# Reshaping a minibinder for L-ectoine synthase

The surface of L-ectoine synthase covered by this binder was rich in acidic side chains. It ran from a short helix through an exposed, glycine-containing loop and into a strand, with neighboring strands forming its edge. The binder was a 70-residue miniprotein with two helices. Every structure and effect described here was computed, with a prediction model judging each interface and nothing measured in a lab.

Target: MIVRTIDEIIGTENEVESDTWTSRRLLLEKDGMGFSFHETIIYAGTETHIHYQNHLEAVYCVGGDGEIETVSDGKVYPIQDGTMYALDQHDEHYPRGGKTDMRLICTFNPPLVGTETHDENGVYPLLSKQPVGK

Starting binder: QYNRTRAAFLRARLARNQAKLRNLQARLYRVRANPGRNRAESQAEEAELQKRIAVVRRRIAEVRQKLRQQ

Here is the predicted structure of the unmutated complex.
Amino acid sequence: MIVRTIDEIIGTENEVESDTWTSRRLLLEKDGMGFSFHETIIYAGTETHIHYQNHLEAVYCVGGDGEIETVSDGKVYPIQDGTMYALDQHDEHYPRGGKTDMRLICTFNPPLVGTETHDENGVYPLLSKQPVGK
Amino acid sequence: QYNRTRAAFLRARLARNQAKLRNLQARLYRVRANPGRNRAESQAEEAELQKRIAVVRRRIAEVRQKLRQQ
């Protein structure tokens, strides 16, 4: 039996943050479930460029609003409480926080190890008119 | 303007981590003020809170460094 709270994860190595999002890892590869399980906050008014080339992801929105744009066809999907989306083709996309922070529950198959950098996972936080370079 | 937008996101990140730090410090104060009868449990809880405080302080320093480069 595994039971974890967000409160015990805040301020630990299992809370990973960037300028546009925060990911709180509740289950990782080492937990042996065959998938990882995360709470992710996409901050209001932000955009992140994501291409998970090595994982399928399913996402459920539990609060807030925003959108997802898929790169392959330019379609934009509004996201709100109760919306599920799945990146079943390793879809390159842009999640965008709306008027409020999007609070998301994310699952990954295969699971994340937890030490991946954004480059290794294809996660690129985008700020308005982001500078080139690191 | 571009630099102001990035700085705004960094300031928000700084504020979020400062709030996390205040919360953890308040928890540590409560643990120190009300230790349980089991010394090992109290010491483990304090050590865990101190570890988390160190993580959040490091984040604050990193964000401040990025802000200085704006």

Each design added a few swaps to the parent, meaning the best binder found up to that point.

## Y2S and R52Q

Binder Y2, in the opening loop, rested on target Q130. R52, on the second helix, hydrogen-bonded to the target backbone at D7 and I10 and lay against E8, G11 and T12. The predicted effect was neutral. S2 had no lasting contact, while Q52 lost the packing but kept both hydrogen bonds, suggesting that an amide could do the essential job.

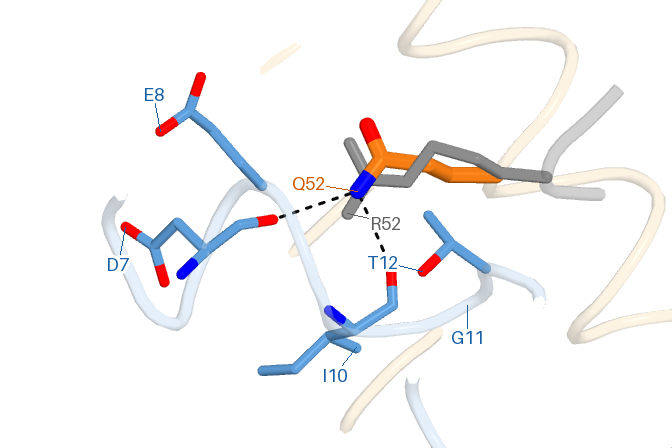
R52Q beside target D7, I10 and G11, with the old side chain gray, the new one orange and target residues blue. Here and below, any dashes link polar atoms that lie close in one sampled model; the text follows the consensus of the predictions, so the two can differ.

## Y2F, F9Q and E48Q

Binder Y2 touched target Q130, first-helix F9 lay on target T46 and L127, and second-helix E48 grazed target T12. The swaps were computed to be favorable, and this design became the parent. The binder shifted, setting F2 against target G45 and R96 and pairing R6 with target D19. Q9 made only glancing contacts and Q48 none that lasted, so the gain may have come from the new placement.

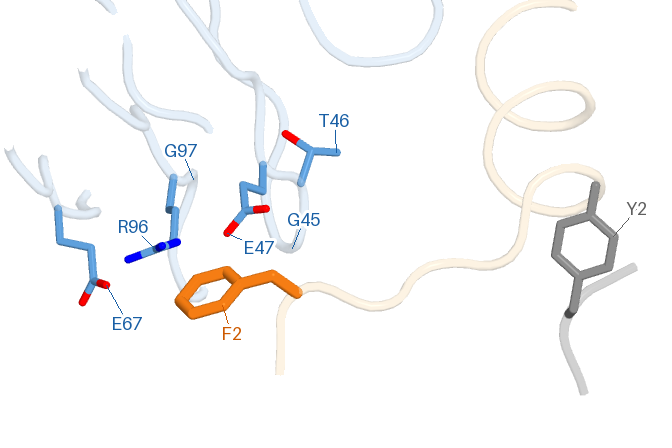
Y2F near target G45 and R96, with the old binder laid onto the new pose.

## A54S and V55Y

On the second helix, A54 had no regular partner and V55 sat on target G11. Predicted binding stayed level, and the parent was kept. Y55 spread across target G11, T12 and E13, but packing lost by binder F2 and R52 may have offset that.

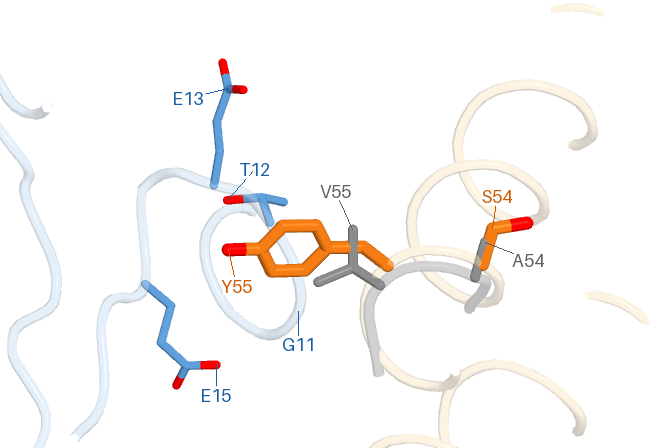
V55Y and A54S with target G11, T12 and E13.

## R16Y, N17M, R52N and V55L

Binder R16 and N17, on the first helix, hydrogen-bonded to target Y43 and E17 respectively, while R52 and V55 covered the loop around target G11. The predicted effect was strongly negative. The binder could not be placed reliably, perhaps because three hydrogen-bonding side chains had changed together.

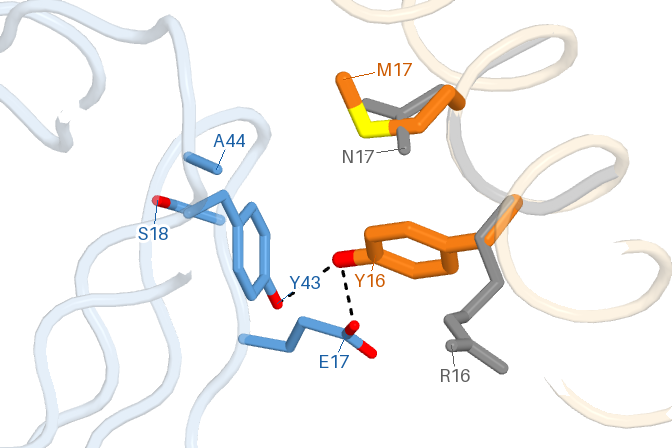
R16Y and N17M near target E17 and Y43, with the old binder overlaid on the new pose.

## N34D, Q43A, R52Q and R59K

Binder N34 and Q43 had no stable contacts, and R52 held the target backbone. R59, on the second helix, formed salt bridges with target E15 and E17. This set was computed to be highly unfavorable. Q52 kept its backbone bonds, but K59 lost the bridge to target E15 and the packing on E17. Since R52Q had been tolerated earlier, lysine was the likelier cause: its single amine spans two acids less readily than arginine's broad guanidinium group.

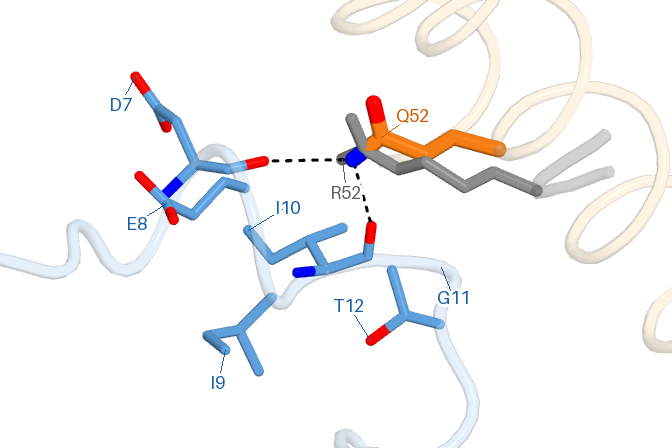
R52Q beside the target stretch from D7 to T12.

## F2Q, R13E, K20W and V55Y

On the first helix, R13 paired with target E17 and D19, and K20 with target E15 and E17. F2 touched target G45 and R96, and V55 target G11. The swaps were predicted to impair binding severely, leaving no trustworthy pose. Putting an acid and a bulky ring in place of two positive charges probably suited this acidic patch poorly.

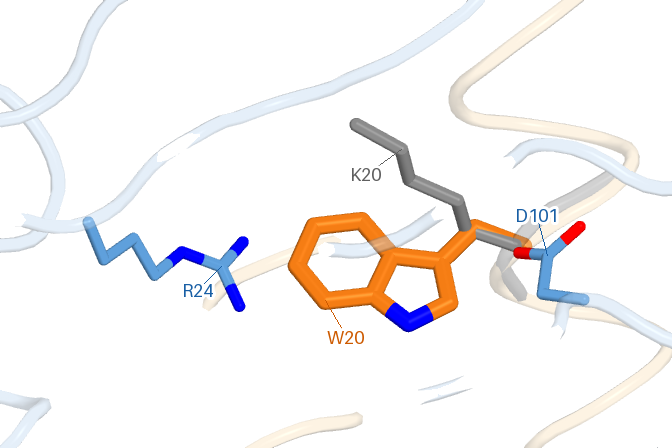
K20W with target R24 and D101, the old binder superimposed on the new pose.

## L10I and L24I

Both leucines sat on the first helix, where L10 brushed target D19 and L24 had no consistent contact. The predicted effect was positive, making this the new parent. Binder I10 still only brushed D19, and I24 grazed target I10 and G11. Elsewhere, Q9 settled on target T46, R13 on target D19, and R59 bonded to the backbone of target T12, although F2 left target G45. The branched isoleucines may have subtly adjusted how the helices sat.

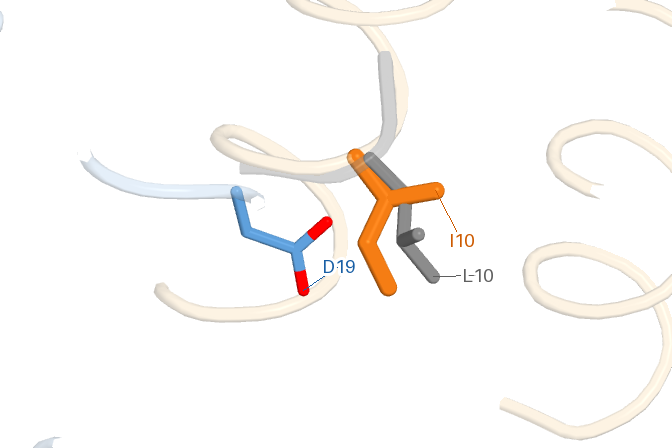
L10I beside target D19, with the old binder laid onto the new pose.

## A8E, K51Y and V55Y

Binder A8 and K51 lacked steady partners, while V55 touched target G11. The computed effect was neutral. Y55 covered target G11 through E13 and Y51 just reached E13, but binder R52 lost some packing and R59 a backbone bond, suggesting an even trade.

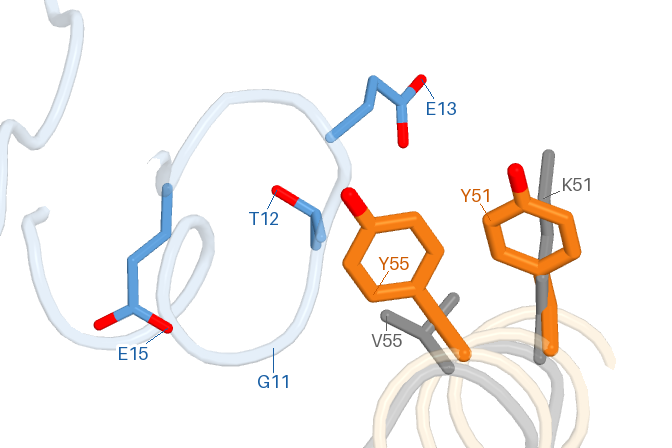
V55Y and K51Y over target G11, T12 and E13.

## A26L and V55Y

Binder A26, on the first helix, made no lasting contact, and V55 lay on target G11. Predicted binding hardly moved. L26 found no partner, and Y55 again spread over the loop as R59 lost its bond to target T12, possibly cancelling any benefit.

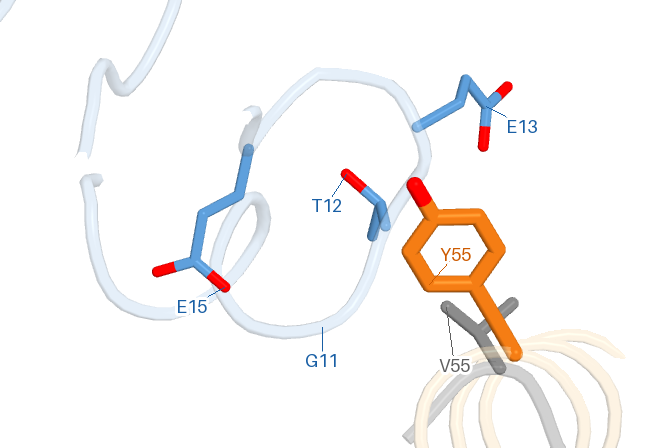
V55Y against the target loop from G11 to E13.

## N3G, Q9L, I10L and V55F

Binder N3 was unengaged, Q9 rested on target T46, I10 skimmed target D19, and V55 met target G11. Together the swaps were computed to be neutral. G3 made a backbone hydrogen bond to target S128, L9 leaned on target D19, and F55 covered the same residues tyrosine had. That coverage apparently needed only the ring.

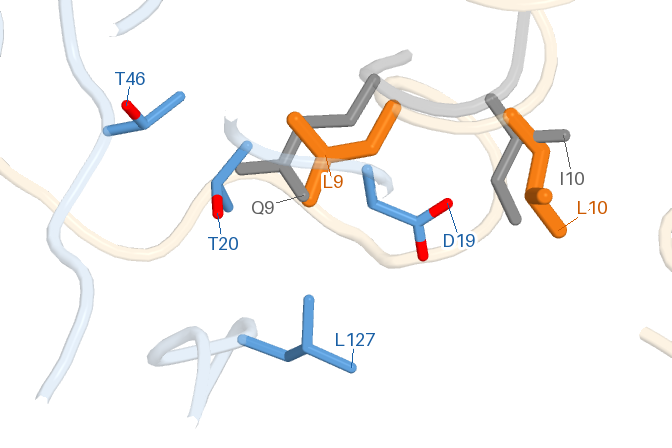
Q9L and I10L near target D19, T20, T46 and L127.

## I10L and R59E

Binder I10 lightly touched target D19, while R59 bridged target E15 and E17 and bonded to the nearby backbone. The pair was predicted to impair binding sharply, and no dependable pose emerged. Leucine had already been tolerated at position 10, so the likely cause was repulsion between E59 and the two target glutamates.

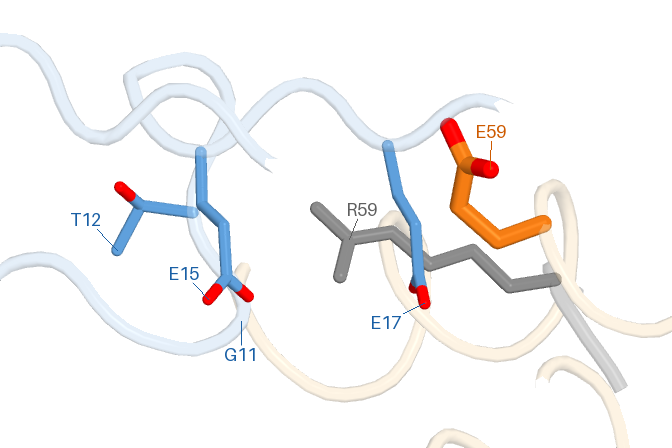
R59E with target G11, T12, E15 and E17.

## F2P, R27P, R52Y and V55H

Binder F2 had no firm contact in this parent, R27 paired with target D7, and R52 and V55 lay around target G11. The predicted effect was strongly negative, with the binder's position left uncertain. Proline may have disrupted the first helix, and tyrosine may have been unable to reproduce R52's backbone bonds.

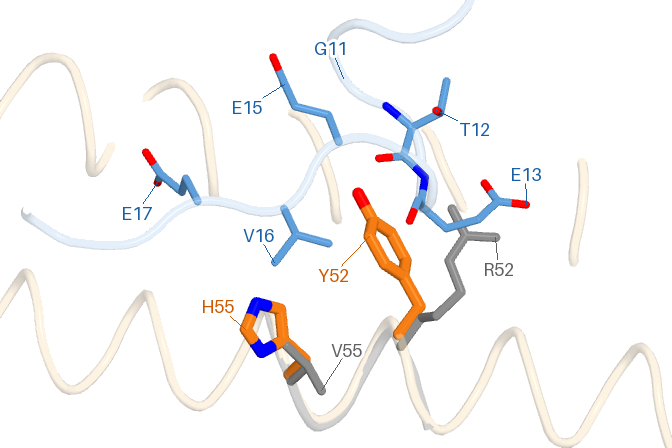
R52Y and V55H near target G11, T12 and E13, with the old binder overlaid on the new pose.

## F2R and R59H

Binder F2 was unengaged, whereas R59 held target E15 and E17. The design was computed to be unfavorable. H59, shorter and usually uncharged, kept none of arginine's contacts. R2 gained a salt bridge to target E67 and a backbone bond to target T46, which may have softened the loss despite the like charge of nearby target R96.

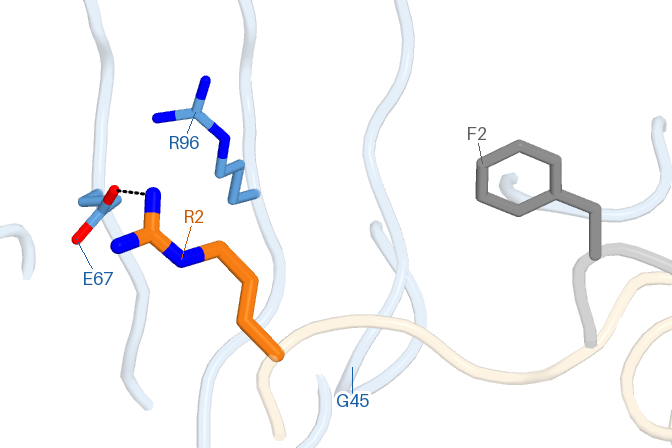
F2R among target G45, E67 and R96, with the old binder laid onto the new pose.

## R4L and V55Y

Binder R4, in the opening loop, had no stable partner, and V55 sat on target G11. Predicted binding was essentially unchanged. L4 nestled against target G45 with a backbone hydrogen bond, and Y55 covered its usual loop. Contacts lost by binder R52 and R59 may have balanced these additions.

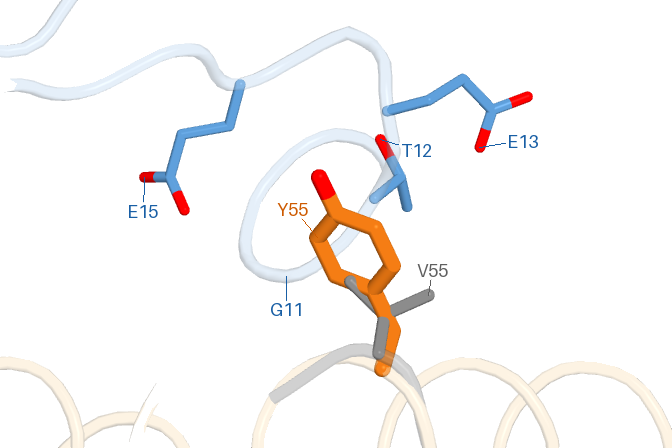
V55Y alongside target G11, T12, E13 and E15.

## R4L, E45R and V55Y

Neither R4 nor second-helix E45 of the binder held the target, while V55 touched target G11. The predicted effect was again neutral. L4 and Y55 repeated their contacts and R45 found no partner, suggesting that extra positive charge did little without an acid to meet.

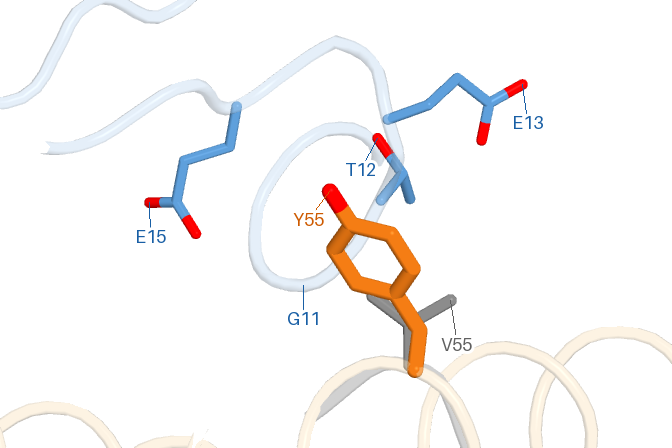
V55Y next to target G11, T12 and E13.

## Q1Y, I10N and R52L

Binder Q1 was free, I10 grazed target D19, and R52 bonded to the target backbone at D7 and I10. The swaps were computed to be very unfavorable, and no reliable placement was found. Leucine's side chain cannot donate hydrogen bonds and asparagine tends to weaken helices, so either could have contributed.

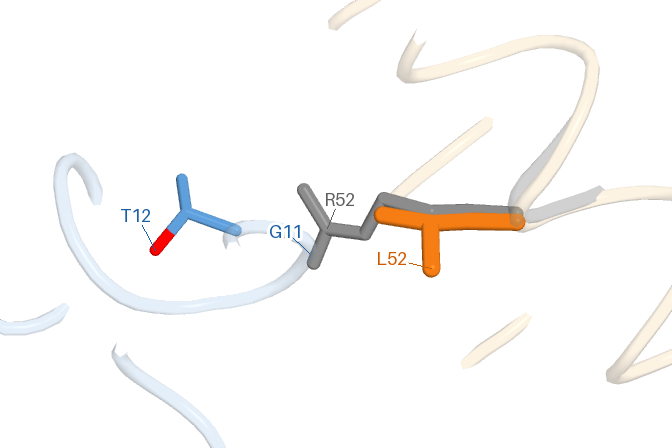
R52L near target G11 and T12, with the old binder superimposed on the new pose.

## Q9R and I10H

Binder Q9 lay against target T46, and I10 just reached target D19. The predicted effect was large and negative. R9 leaned on D19 and H10 hydrogen-bonded to it, but binder R13 lost its packing there and K66 its salt bridge. The newcomers may have displaced more useful partners of that acid.

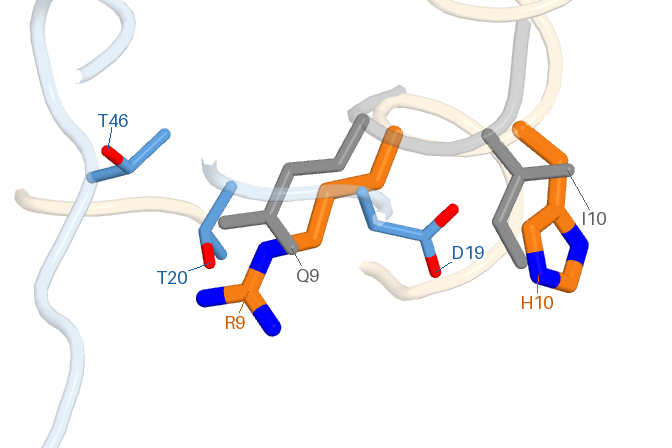
Q9R and I10H beside target D19, T20 and T46.

## I10N, R13K, Q48R and V55Y

Binder R13 stretched along target E17, S18 and D19, bridging both acids. I10 skimmed target D19, Q48 was unengaged, and V55 touched target G11. The design was predicted to impair binding greatly. The pose shifted, K13 kept only its packing on target E17, and R16 lost its bond to target Y43. The missing salt bridges were a plausible cause, though N10 may also have mattered.

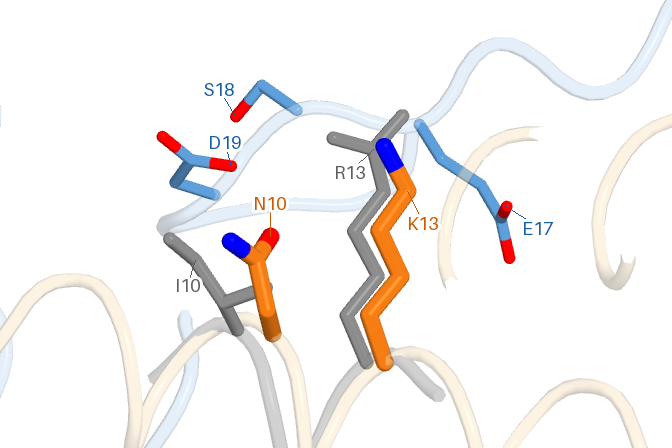
R13K and I10N with target E17, S18 and D19.

## N3F, K51Y, R52Q and V55Y

Binder N3 and K51 had no lasting contacts, R52 held the target backbone, and V55 rested on target G11. The combination was predicted to improve binding and was kept. F3 lay against target T46, E47 and R96. Y51 touched target T12 and hydrogen-bonded to E13, Q52 preserved the backbone bonds, and Y55 covered the loop. The smaller glutamine may have let both tyrosines settle, but F3 could equally have supplied the gain.

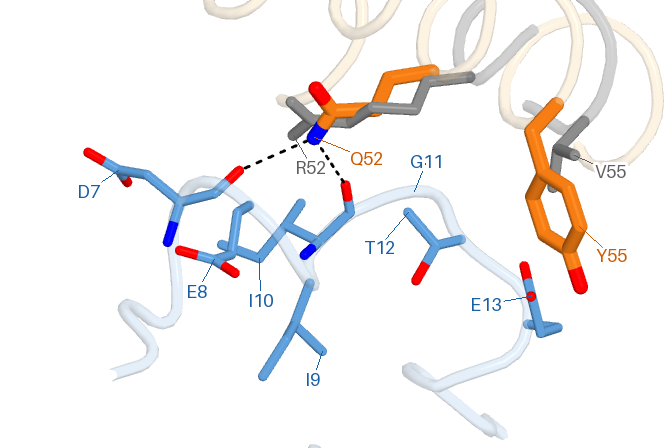
R52Q and V55Y along the target stretch from D7 to E13.

## The resulting binder

That last design was the best overall, with a large predicted improvement over the start. It carried Y2F, N3F, F9Q, L10I, L24I, E48Q, K51Y, R52Q and V55Y.

Final binder: QFFRTRAAQIRARLARNQAKLRNIQARLYRVRANPGRNRAESQAEEAQLQYQIAYVRRRIAEVRQKLRQQ

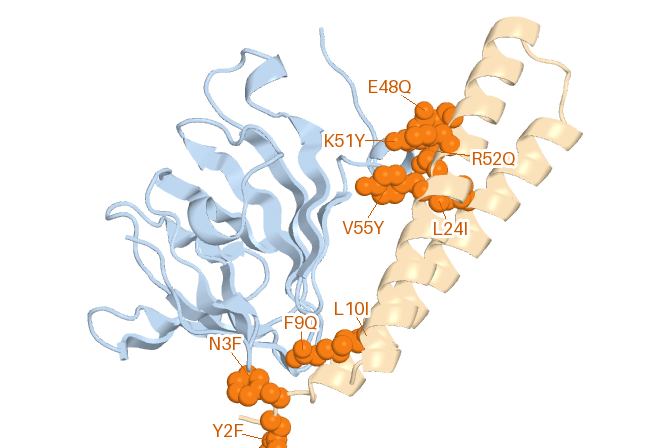
The final complex, with the target pale blue, the binder pale orange and side chains that differ from the start as orange spheres.

## What this target wants

The predictions favored arginines at binder positions 13 and 59, joined by lysines at 20 and 66, facing target E15, E17 and D19. Binder R16, N17 and R27 supplied surrounding hydrogen bonds, though none was tested alone. Position 52 was best served by a long hydrogen-bond donor, arginine or glutamine, reaching the target backbone at D7 and I10.

Around that center, the best model had isoleucines at binder positions 10 and 24 and aromatic rings at 3, 51 and 55. These arrived in combinations, and a ring at 55 repeatedly added contact without improving predicted binding.

The predictions argued against designs that shortened or reversed the charge of binder R13 or R59, put asparagine or histidine at position 10, placed proline within the first helix, or used asparagine, leucine or tyrosine at 52. Each of those swaps came with others, so their individual costs remain inferences.